Tuning a nanobody against a diguanylate cyclase domain-containing protein

The target is a diguanylate cyclase domain-containing protein from Priestia, and the sequence used may represent just one domain. The site spans its N-terminal loop, several strands with their adjoining loops, and one face of a helix.

Target sequence: MLLDRESPELLAILFLDLERFKSINDTHGHHHGDVLLRRVAERLRKCIPSSDFISRHGGDEFILVLHSLKTVEEIEEMTEQIVKEMSLPFYIDGDKVLTSTSVGISLFSKECQQHIIP

Starting nanobody: QVQLQQSGGGLVQAGGSLRLSCAASGRTSSIRAMGWFRQAPGKEREFVGGILLRIDLTTYADSVRGRFTISRDDAKATVYLQMNSLKPEDTAVYYCATLSENGLFNDPDDYDIWGQGTQVTVSS

Residues are numbered sequentially along each chain, not by an antibody scheme. All structures and outcomes here are computed predictions, not experimental measurements.

The first variant makes the substitution Phe105Ile in the binder's CDR3. The phenylalanine rests against target Ser55, and its backbone hydrogen-bonds to that of target Ile54. The calculation strongly disfavors the change. No reliable pose emerges, perhaps because a shorter, β-branched side chain fits poorly against this strand.

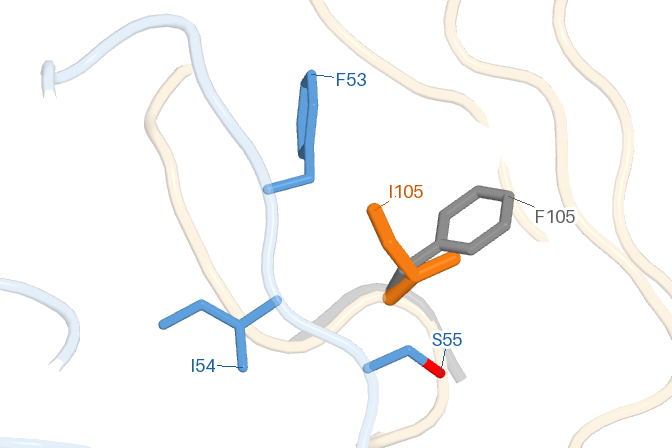
Phe105Ile is shown with the old side chain in gray, the new one in orange, and target Phe53, Ile54 and Ser55 in blue. In every panel, a dashed line is a polar contact in that particular model; the description keeps to bonds found in a majority of the models.

Arg54Ala trims a CDR2 arginine that touches target Leu3 and holds target Glu6 through both a salt bridge and a backbone hydrogen bond. The calculation is essentially indifferent, so the starting design stays. Alanine keeps only the backbone bond, suggesting that the arginine side chain brings little net benefit.

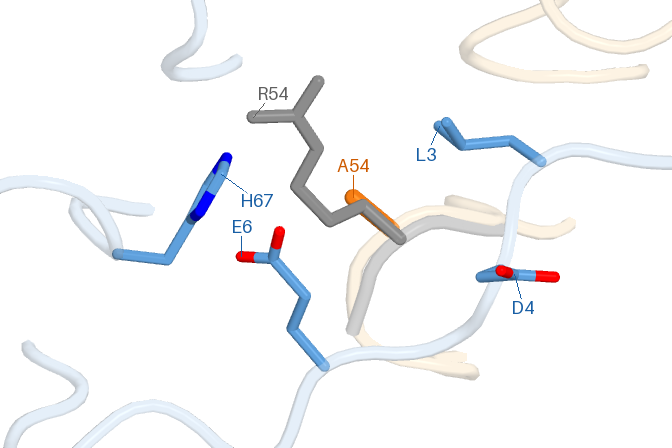
Arg54Ala is shown with target Leu3, Asp4, Glu6 and His67.

Next door, Leu53Ile alters a binder residue lying against target Leu2. This variant is favored and becomes the best design so far. Isoleucine contacts target Leu3 instead, and its different branching may better suit the nonpolar start of the target chain.

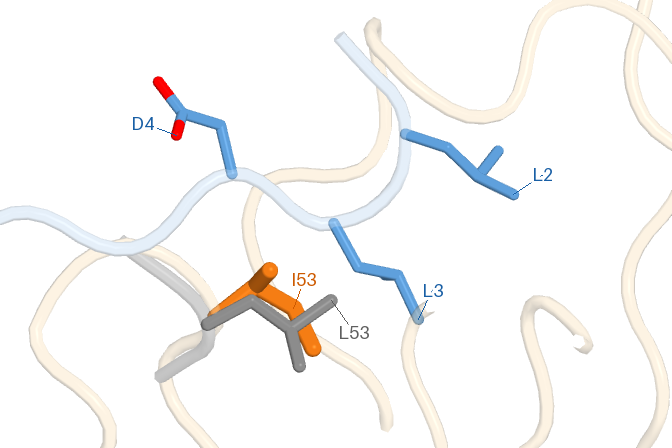
Leu53Ile appears beside target Leu2, Leu3 and Asp4.

Leu52Asn replaces a CDR2 leucine that sits on target Phe53 and Val65. The result is strongly disfavored. The binder can no longer be placed with confidence, plausibly because a polar amide gives up water on this hydrophobic patch without gaining hydrogen bonds.

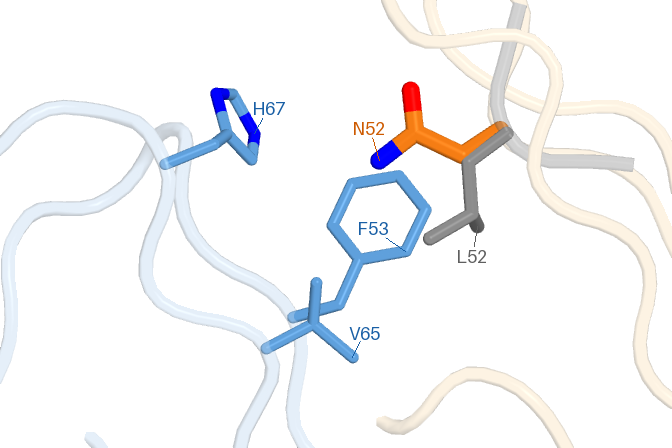
Leu52Asn is shown with target Phe53, Val65 and His67.

In CDR3, Asn106Ser shortens a residue that touches target Ser55 and hydrogen-bonds to the backbone of target Arg56. The calculation heavily disfavors it and yields no dependable pose. Serine is also polar, but may be too short to make the same bond.

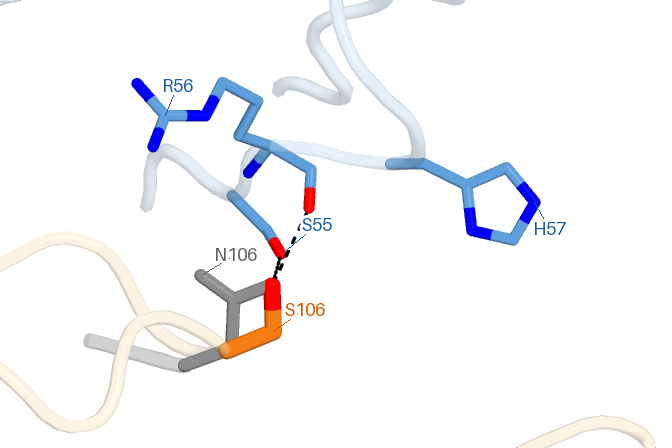
Asn106Ser appears with target Ser55, Arg56 and His57.

Phe105Lys returns to the CDR3 phenylalanine, which in the best design so far lies along target Phe53, Ile54 and Ser55. It is strongly disfavored, and the pose is uncertain. Since neither nonpolar isoleucine nor charged lysine can stand in, the ring's size and flat shape probably matter.

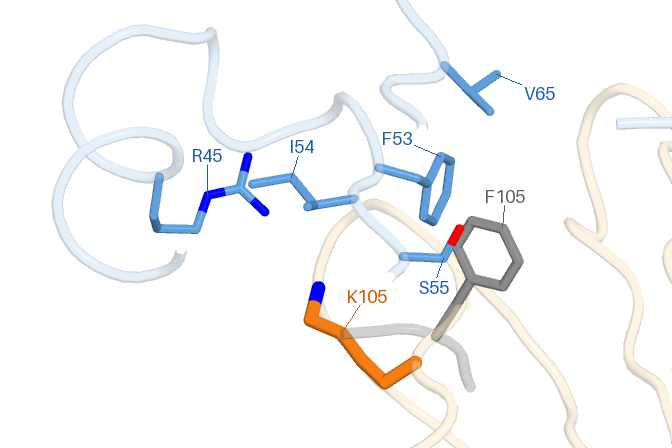
Phe105Lys is laid onto the earlier design's pose, near target Phe53, Ile54 and Ser55.

Arg54Glu reverses the charge of the binder residue paired with target Glu6. The calculation disfavors this variant. Glutamate leaves Glu6 for target His67, while binder Ile53 and Arg72 lose contacts with the target's N-terminal loop. Given that alanine is tolerated, repulsion from Glu6 is a likelier cause than the missing salt bridge.

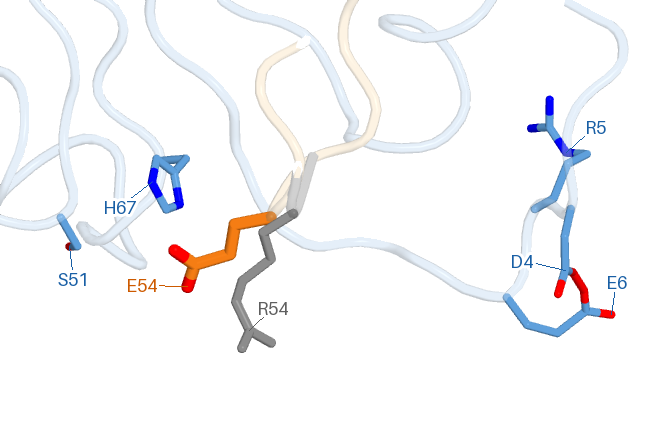
Arg54Glu is shown with target Asp4, Arg5, Glu6, Ser51 and His67.

Gly103Ile adds a side chain where CDR3 only grazes target Ile54. The substitution is favored and is carried forward with Leu53Ile. Isoleucine reaches Ala41, Glu42 and Arg45 on the target helix, probably covering surface that glycine leaves bare; even charged residues offer nonpolar stems to pack against. Binder Leu104 also gains contacts with target Ser55 and Phe62, and binder Arg32 with target Ser51, although binder Leu99 leaves target Phe53.

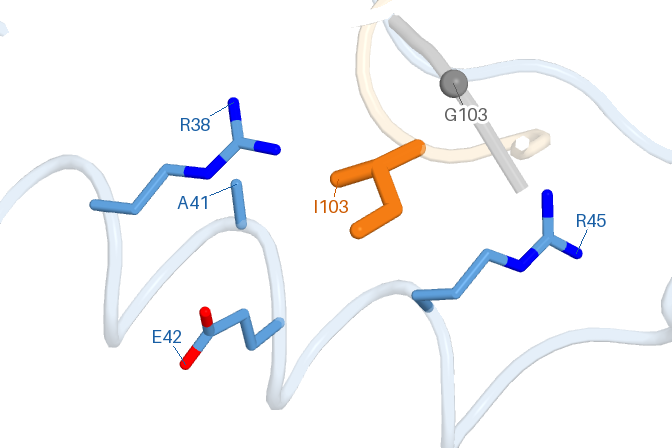
Gly103Ile appears beside target Arg38, Ala41, Glu42 and Arg45.

Leu104Phe enlarges the next CDR3 residue, which nestles among target Ala41, Ile54, Ser55, Arg56 and Phe62. The calculation strongly disfavors it. Phenylalanine touches the same residues, so the contacts do not explain the result, though a rigid ring might crowd this space.

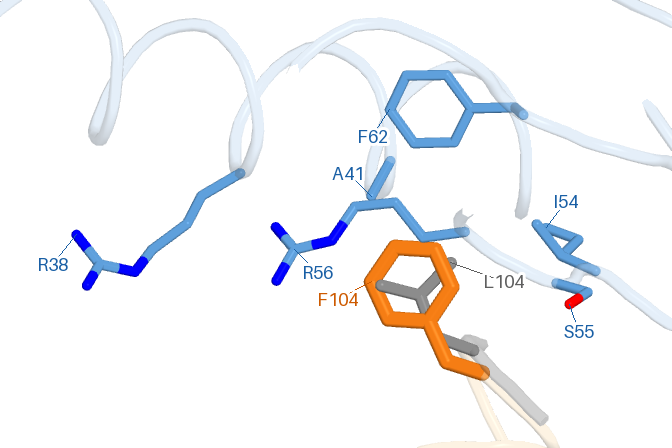
Leu104Phe is shown among target Ala41, Ile54, Ser55, Arg56 and Phe62.

Asp56Gln neutralizes and lengthens a CDR2 residue that forms a salt bridge with target Arg5. This change is heavily disfavored. Glutamine finds no lasting partner, and binder Thr28, Arg32 and Ile53 lose contacts too. The charge pair may therefore help to position a wider stretch of the interface.

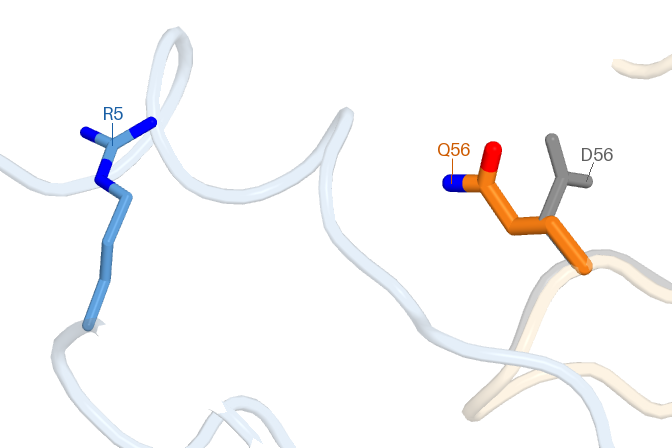
Asp56Gln appears with target Arg5.

Asn102Asp puts a negative charge on a CDR3 residue that only brushes target Arg45. The calculation strongly disfavors the variant and gives no trustworthy pose. The original light contact does not account for this; possibly the nearby arginine cannot repay the cost of partly burying a carboxylate.

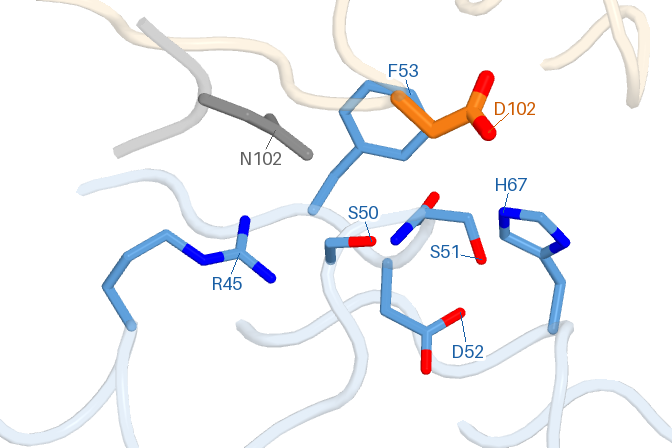
Asn102Asp is laid onto the earlier design's pose, near target Arg45, Ser50, Ser51 and Asp52.

Arg54Glu is now made in the binder carrying Ile103, where the arginine touches target Leu3 and pairs with target Glu6. Here it is strongly disfavored. Glutamate merely skims target Ser51, Phe53 and His67, and binder Thr28, Ile53 and Arg72 lose contacts with the target's N-terminal loop, again consistent with charge repulsion.

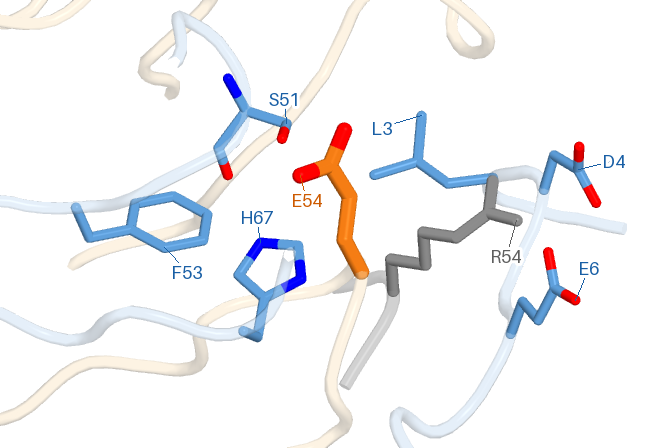
Arg54Glu is shown with target Leu3, Asp4, Glu6, Ser51, Phe53 and His67.

Ile55Asn places an amide where a CDR2 isoleucine leans on target Pro8 and His67. The calculation disfavors it by a wide margin. The binder shifts, leaving asparagine in faint contact with target Ser51 and His67. Binder Asn102 gains a hydrogen bond to target Arg45, but binder Thr28, Arg32 and Leu52 lose contacts, suggesting that isoleucine's nonpolar bulk helps set the pose.

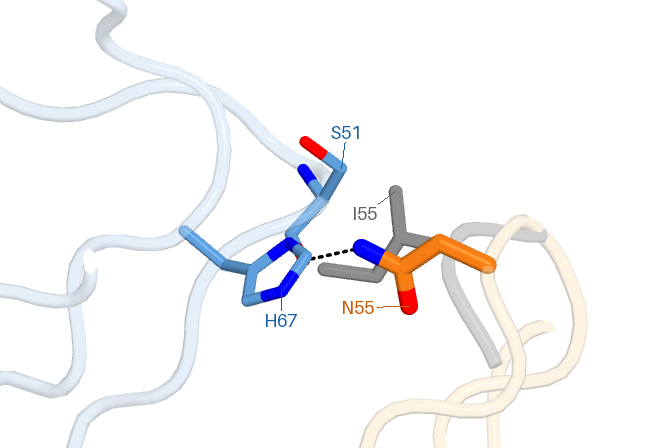
Ile55Asn is shown near target Ser51 and His67, with the old binder laid onto the new pose.

In CDR1, Arg32Lys exchanges an arginine that hydrogen-bonds to the backbones of target Ser50 and Ser51. The variant is neither favored nor disfavored, and arginine is retained. Lysine rests on target Phe53 instead, so those bonds seem dispensable, or the new contact offsets their loss.

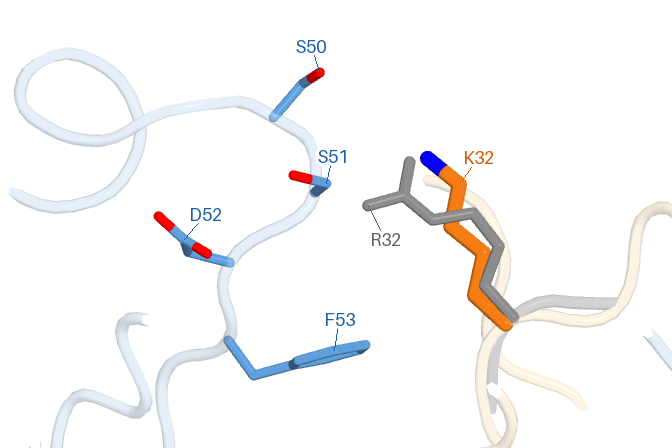
Arg32Lys appears with target Ser50, Ser51, Asp52 and Phe53.

Leu52Met revisits the CDR2 leucine over target Phe53 and Val65. The calculation favors it, and it is kept. Methionine has the same partners, so contacts alone do not explain the gain. Unlike asparagine it remains nonpolar, and its flexible chain may settle more closely onto the patch than leucine does.

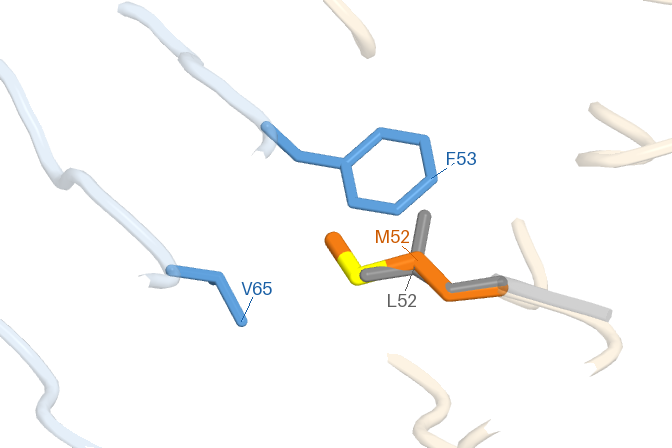
Leu52Met is shown with target Phe53 and Val65.

The best design overall combines Leu52Met, Leu53Ile and Gly103Ile. It is strongly favored over the starting nanobody, and its interface is predicted with confidence.

Final nanobody: QVQLQQSGGGLVQAGGSLRLSCAASGRTSSIRAMGWFRQAPGKEREFVGGIMIRIDLTTYADSVRGRFTISRDDAKATVYLQMNSLKPEDTAVYYCATLSENILFNDPDDYDIWGQGTQVTVSS

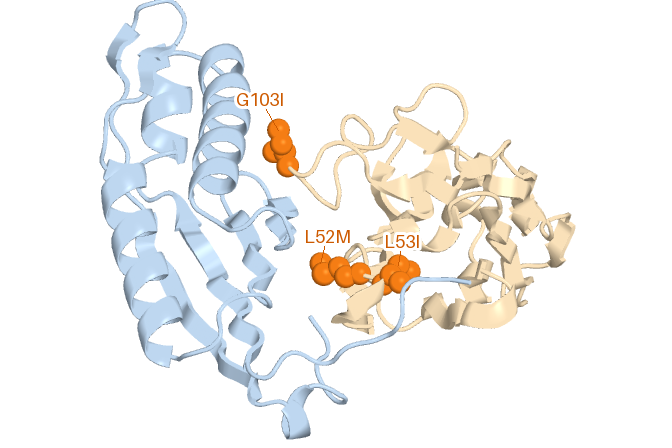
The final complex is shown with the target in pale blue, the binder in pale orange, and the side chains that differ from the start as orange spheres.

Against this target, the predictions favor a binder whose CDR2 and CDR3 present well-fitted nonpolar side chains. In CDR2, that means methionine at 52 over target Phe53 and Val65, isoleucine at 53 against target Leu2 and Leu3, and isoleucine at 55 against target Pro8 and His67. In CDR3, it means isoleucine at 103 on the helix, leucine at 104 between helix and strands, and phenylalanine at 105 beside target Phe53. Among polar contacts, they favor keeping binder Asp56 paired with target Arg5, and binder Asn106 bonded to the backbone of target Arg56.

Binder position 32 accepts lysine and position 54 accepts alanine. The predictions disfavor an acidic residue at 54 or 102, a polar amide at 52 or 55, a neutral amide at 56, an aromatic ring at 104, loss of the ring at 105, and a shorter side chain at 106.